User: The target is a DUF4397 domain-containing protein from Pseudomonadota.

Target sequence: MNNPFANRSPSLSGPATDMLPVTPSDTVDLSKVAVALYIETGGNLSFVTVTGETRNIQVADFTILPVGATRVLNMGTTASGIHALTVN

Starting antibody Fv, with heavy (HC) and light (LC) chains each numbered sequentially: VH: QITLKESGPTLVKPTQTLTLTCSFSGFSLTTGVTAVGWIRQPPGKALEWLALIFDNDHKVHTTSLKTRLTISKDTSKNQVVLTMTNMDPVDTATYYCARIGFDSPPNLELTMIWGQGTTVTVSS VL: ELVLTQPPSVSAAPGQKVTISCSGSSSNSDLDGVSWYQQLPGTAPKLLIYDDDQRPSGIPDRFSGSKSGTSATLGITGLQTGDEADYYCGTDPNGISVGVFGGGTELTVL

The two are predicted to dock like this:
Amino acid sequence: MNNPFANRSPSLSGPATDMLPVTPSDTVDLSKVAVALYIETGGNLSFVTVTGETRNIQVADFTILPVGATRVLNMGTTASGIHALTVN
Amino acid sequence: QITLKESGPTLVKPTQTLTLTCSFSGFSLTTGVTAVGWIRQPPGKALEWLALIFDNDHKVHTTSLKTRLTISKDTSKNQVVLTMTNMDPVDTATYYCARIGFDSPPNLELTMIWGQGTTVTVSS
Amino acid sequence: ELVLTQPPSVSAAPGQKVTISCSGSSSNSDLDGVSWYQQLPGTAPKLLIYDDDQRPSGIPDRFSGSKSGTSATLGITGLQTGDEADYYCGTDPNGISVGVFGGGTELTVL
């Protein structure tokens, strides 16, 4: 099986290479910076963008939110089943 | 500098509706993960959270008082309003508003700033 | 329904160390996101510690927090007479529920 990701630099505009579960935290950054977030069960979502801004939005079930994020905050978040889409 | 000030009646009769206004300055309740909430403290007793309203209008209420509480904001006036129906003498307390939220970069720190409080007595 | 239990009072001499406990009683879940507040006589409370052990800017490092399972502890070293206050533990509000406060602990510096 040929791996189309082998021997090339990761792209922020291409597919993510992995999807990591997120536990919301007010003090701990994601283990890897997310290029997008997947939300299985919608609700309110509070997070920190790669530019350092905090955002607080409503999201629907099964949402792919294409925003770079460094942390998902516990304060305000009711959404669940959150995964960070990453590139490495 | 962030400041908050509570205003409203200091004496309310049983069964009446209490309306308290939190007027604040030094921040806006329009973006970011920021909330303004209300906490009360009966004389000689512990603190009790009542309700919160976030920048995106998401609201949280204490379960035991949920049917009696309404919280709203007016972002153009930098105000948050708490309404509590069917007041009873046990609701006599000092009522505080507070801002809880995260600082802007580079200091992503949770902060909480309280108003001075306003004492509300519920009596015939 | 979470209840946070604190001792009603503690005392120690100036310069000594004191600890204040905060025990949770709900459904055997671990306590998470514990905050500590200082309330000086006649004033509004002040945040000392958040998220179990995080100290906001401006809070001296002689105040510390820790947590183990369903119990949290505020530590104060180098006690000063100005530390005489009521101390509350609490959980931070989240998107689903408001926070809960403990019953408070009166600290006397003798």

Model: All structures and binding effects here come from prediction, not measurement.

User: Is the HC D55Q, LC I96L mutant going to bind the target worse?

Model: No, it is predicted to bind better and becomes the baseline. HC Gln55 keeps the aspartate's hydrogen bond to target Asn56 and also reaches that residue's backbone. LC Leu96 rests against target Thr78, as isoleucine does. The longer glutamine may explain the gain, but neither substitution is tested alone.

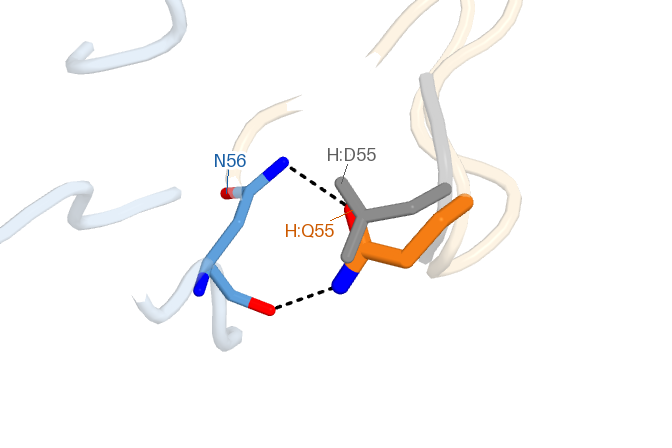
HC D55Q beside target Asn56, with the old side chain gray, the new one orange and the target blue. Dashes in these pictures mark polar contacts in a single prediction; the text follows the consensus of the predictions, so the two can differ.

User: Do HC V33Q, HC P105S and LC L96G push affinity up or down?

Model: Up, by prediction, and all three carry forward. Unlike valine, HC Gln33 hydrogen-bonds to target Ser46 and the Met75 backbone. HC Ser105 adds a backbone bond to target Gly52, plausibly using the amide hydrogen proline lacks. LC Gly96 gives up most contact with target Thr78. Elsewhere, HC Thr31 and Phe102 gain hydrogen bonds to target Arg55 and Thr54, respectively.

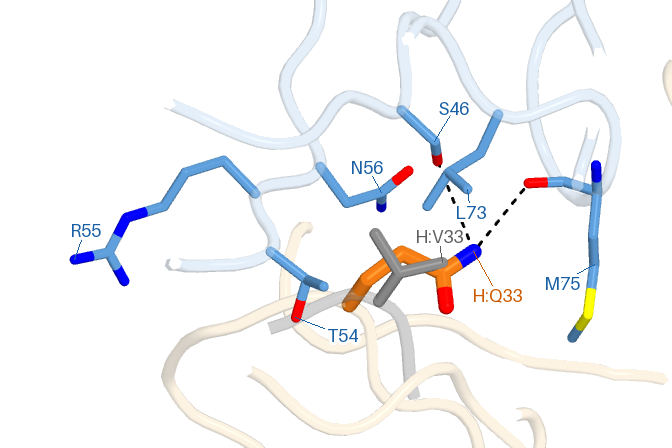
HC V33Q among target Ser46, Thr54, Asn56 and Met75.

User: Relative to the baseline, is the HC N56F, LC D32F mutant tighter or looser?

Model: Far looser in the prediction, with no reliable placement. In the baseline, HC Asn56 hydrogen-bonds to target Asn44 and Asn56, which a phenyl ring cannot do. LC Asp32 only grazes target Asn74, so the HC substitution seems the likelier cause.

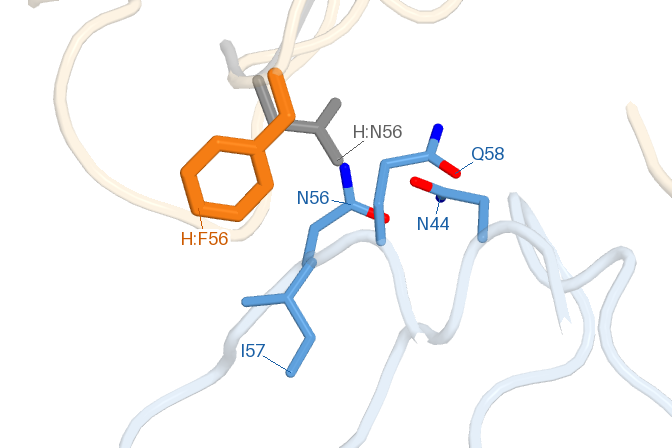
HC N56F overlaid on the baseline pose, near target Asn44 and Asn56.

User: What is the net effect of HC F54L, H58N and I100L?

Model: A large predicted loss, leaving the new contacts uncertain. The original HC Phe54 lies against target Asn56, Met75 and Gly76, HC His58 against target Asn44, and HC Ile100 against target Met75. Reshaping all three probably spoils that fit.

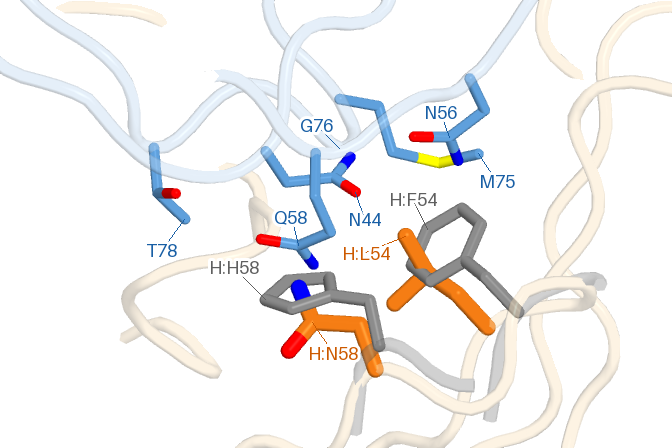
HC F54L and H58N near target Asn44, Asn56 and Met75.

User: Is the HC T30S, G32N, Q33V mutant an improvement or a regression?

Model: Neither; it is predicted to bind about on par, so the baseline stays. HC Val33 loses glutamine's hydrogen bonds to target Ser46 and Met75. HC Asn32 trades glycine's backbone bond with target Asn56 for bonds to target Glu53 and Arg55, which may compensate. HC position 30 makes no lasting contact either way.

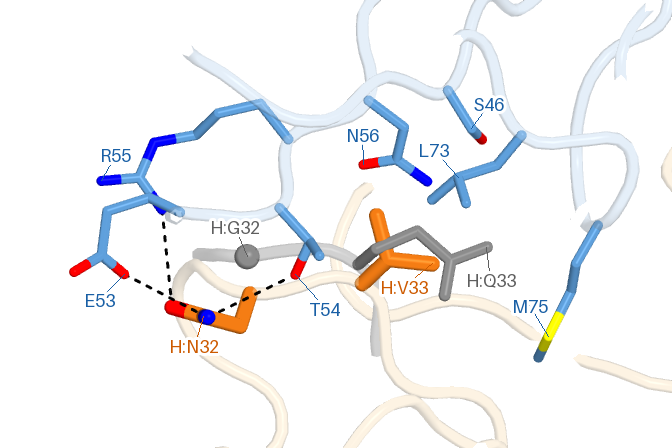
HC Q33V and G32N near target Ser46, Glu53 and Arg55.

User: Do HC F54L and LC G96E weaken or strengthen binding?

Model: They weaken predicted binding. HC Leu54 loses the ring's contact with target Met75 and only skims target Asn44, Asn56 and Gly76. LC Glu96 sits more closely against target Thr78 than glycine does, but apparently cannot make up the difference.

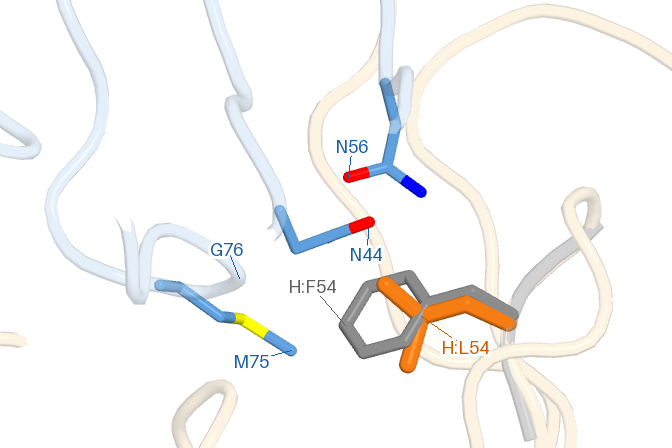
HC F54L beside target Asn44, Asn56, Met75 and Gly76.

User: Will the HC F102Y, LC S97T mutant bind worse?

Model: Yes, far worse by prediction, with no dependable bound structure. HC Phe102 nestles against target Asp26, Leu73 and Met75, whereas LC Ser97 has no regular partner on the target. That partly greasy site may not accommodate an added hydroxyl, though the threonine could also matter.

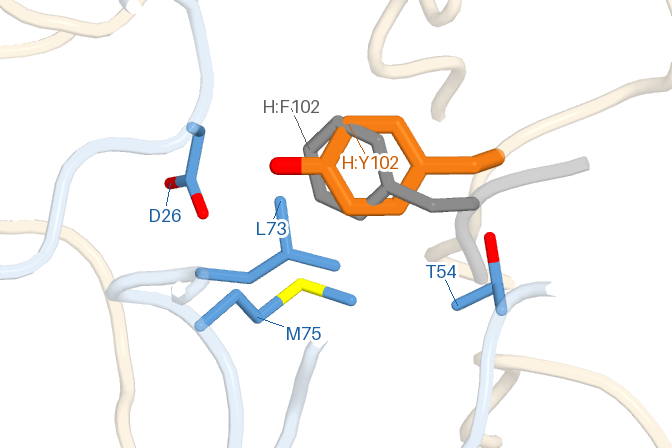
HC F102Y among target Asp26, Thr54, Leu73 and Met75.

User: Which way do HC H58Q, S105N and L108Y move affinity?

Model: Computed affinity goes far down. In the baseline, HC His58, Ser105 and Leu108 meet target Asn44, Gly52 and Val48, respectively. The mutant cannot be placed reliably, so its contacts cannot show which substitution hurts.

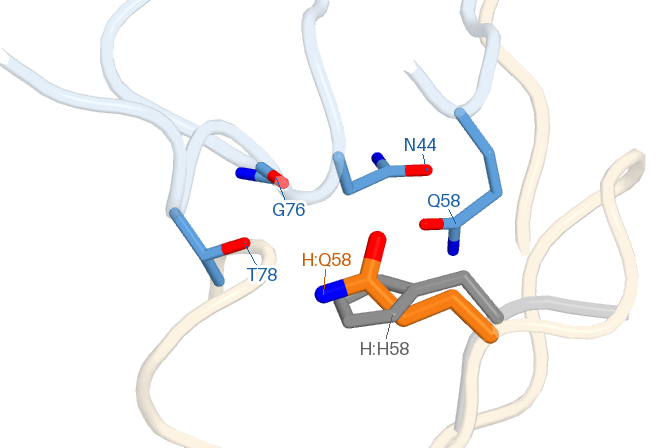
HC H58Q overlaid on the baseline pose, near target Asn44 and Gln58.

User: Do HC D103S and LC G95L make a tighter or a looser binder?

Model: A much looser one is predicted, with an uncertain binding position. HC Asp103 only brushes target Thr54, and LC Gly95 lies just within reach of the target loop from Asn74 to Thr78. Leucine may be too bulky there.

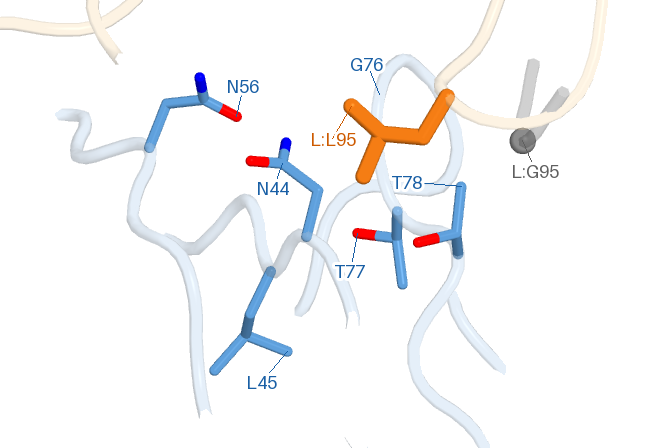
LC G95L overlaid on the baseline pose, near target Gly76, Thr77 and Thr78.

User: What is the net effect on binding of HC F54V, Q55M and H58L?

Model: A large computed loss, without a trustworthy complex. The substitutions remove the HC rings that meet target Met75 and Asn44, along with the amide that bonds to target Asn56. Aliphatic side chains probably suit this asparagine-bearing surface poorly.

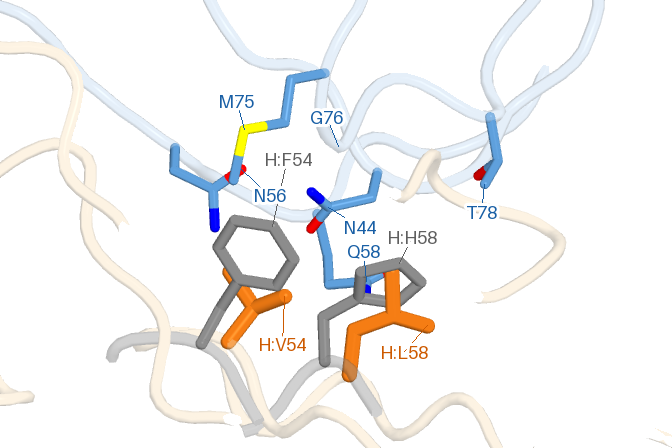
HC H58L and F54V overlaid on the baseline pose, near target Asn44, Asn56 and Met75.

User: Is HC H58N with S104H an improvement or a regression?

Model: A severe predicted regression. HC Asn58 still meets target Asn44, but HC His104 exchanges serine's hydrogen bonds with target Glu53 and Thr54 for bonding to the target Gly52 backbone. HC Phe54 also loses target Met75, and HC Phe102 its bond to target Thr54, suggesting a wider disturbance.

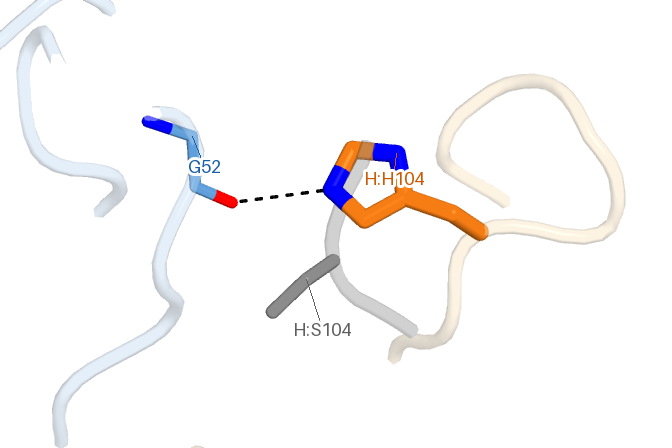
HC S104H near target Gly52, with the baseline binder overlaid on the mutant's pose.

User: Do HC S105R, HC L108Q and LC D51N weaken or strengthen binding?

Model: They greatly weaken modelled binding. HC Arg105 keeps the backbone bond to target Gly52, and LC Asn51 keeps the bond to target Thr27 while removing a negative charge near target Asp26. HC Gln108, however, hardly reaches target Val48, so losing leucine's hydrophobic contact is a plausible cause. HC Thr31 also loses its bond to target Arg55.

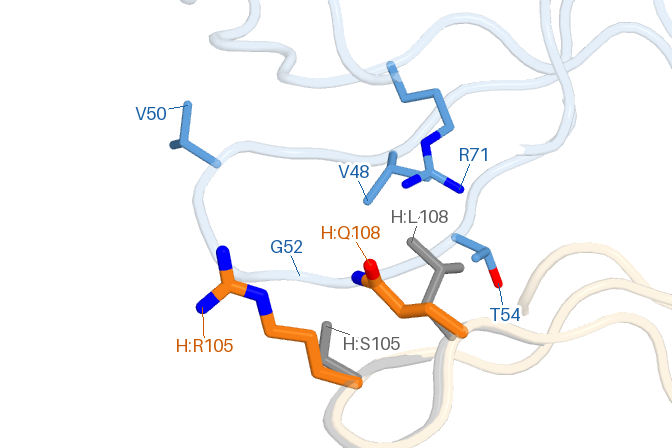
HC S105R and L108Q near target Val48, Gly52 and Arg71.

User: Is the HC L108I, LC G95Y mutant going to bind worse?

Model: Yes, it is expected to bind far worse, and no clear arrangement emerges. Isoleucine branches differently from the HC leucine that meets target Val48. Tyrosine, like leucine before it, may crowd the target loop beside LC position 95.

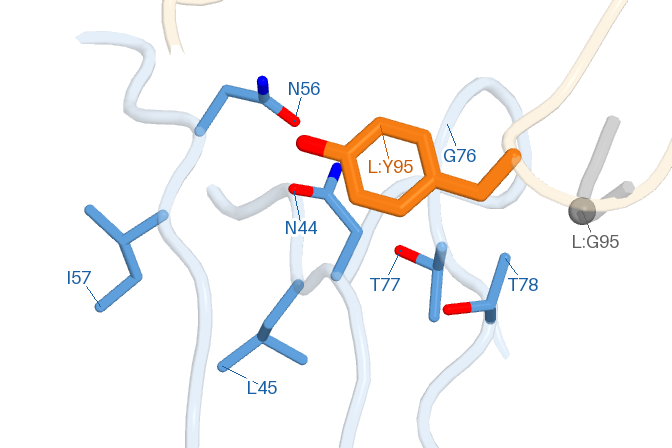
LC G95Y overlaid on the baseline pose, near target Gly76, Thr77 and Thr78.

User: Do HC N56Y and G101M send affinity up or down?

Model: Sharply down in the prediction, with the new contacts unresolved. An aromatic ring again replaces the HC amide that bonds to target Asn44 and Asn56. Methionine also adds bulk where HC Gly101 just reaches target Met75. Either could be responsible.

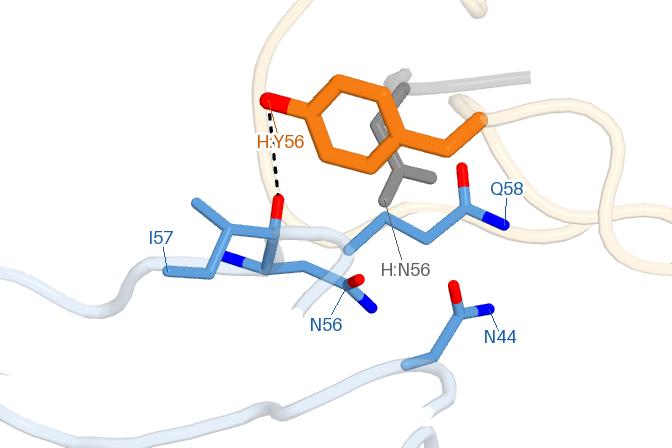
HC N56Y beside target Asn44, Asn56, Ile57 and Gln58.

User: Is the HC F54N, S105I mutant tighter or looser than the baseline?

Model: Much looser, as computed, and its placement is unreliable. Asparagine probably cannot cover target Met75 and Gly76 as HC Phe54 does, consistent with the other losses when that ring goes. Replacing HC Ser105 beside target Gly52 may contribute too.

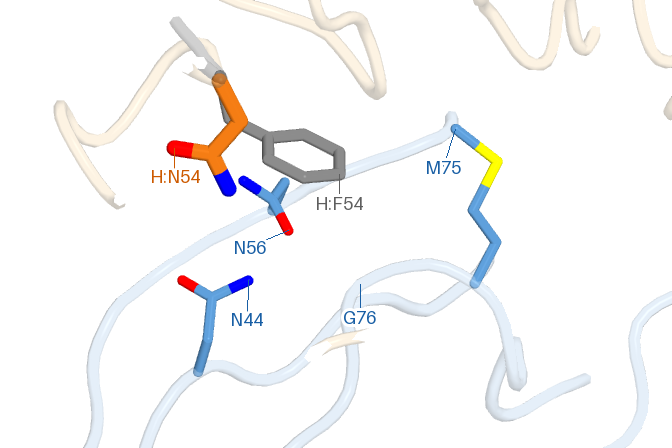
HC F54N overlaid on the baseline pose, near target Asn56, Met75 and Gly76.

User: What net effect do LC D32E and D51Q have?

Model: A predicted gain, and both join the baseline. LC Gln51 gives up aspartate's hydrogen bond to target Thr27 but lies against target Asp26 and Thr27 without a repelling charge. LC Glu32 loses a faint contact with target Asn74, while LC Gly95 gains a backbone bond to that residue. LC Asp92 also no longer sits near target Asp26. Reduced repulsion may help, though the mutant containing LC D51N suggests it cannot outweigh damage elsewhere.

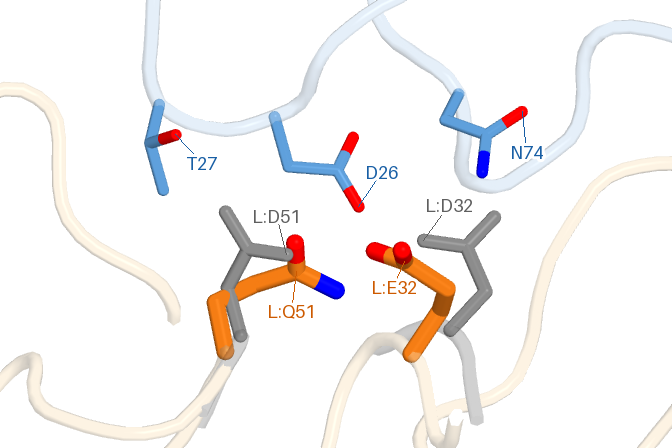
LC D51Q and D32E near target Asp26, Thr27 and Asn74.

User: Which design is best overall?

Model: That mutant, which is predicted to bind far better than the starting Fv. It carries HC V33Q, D55Q and P105S, plus LC D32E, D51Q and I96G.

Its sequence: VH: QITLKESGPTLVKPTQTLTLTCSFSGFSLTTGQTAVGWIRQPPGKALEWLALIFQNDHKVHTTSLKTRLTISKDTSKNQVVLTMTNMDPVDTATYYCARIGFDSSPNLELTMIWGQGTTVTVSS VL: ELVLTQPPSVSAAPGQKVTISCSGSSSNSDLEGVSWYQQLPGTAPKLLIYQDDQRPSGIPDRFSGSKSGTSATLGITGLQTGDEADYYCGTDPNGGSVGVFGGGTELTVL

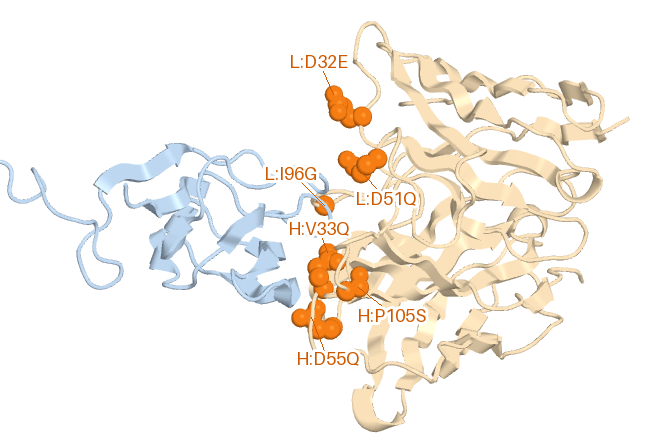
The final complex, with the target pale blue, the binder pale orange and side chains that differ from the start as orange spheres.

User: What does this target want from a binder?

Model: The predictions favor hydrogen-bonding side chains along its exposed strands: HC Gln55 and Asn56 at target Asn56, HC Thr31 at target Arg55, and a small HC Ser104 at target Glu53 and Thr54. HC Gln33 suits target Ser46, although valine does about as well alongside HC T30S and G32N.

They also favor closely fitted hydrophobic groups, with HC Phe54, Ile100 and Phe102 around target Met75 and HC Leu108 on target Val48. HC His58 is best kept against target Asn44, and LC Gly95 beside the target's Asn74 loop. Near target Asp26, neutral LC Gln51 appears preferable to an acid.

They disfavor aromatics at HC position 56, bulk at LC position 95, and smaller replacements for HC Phe54 or His58. Every mutant combines substitutions, so these single-position preferences remain inferences.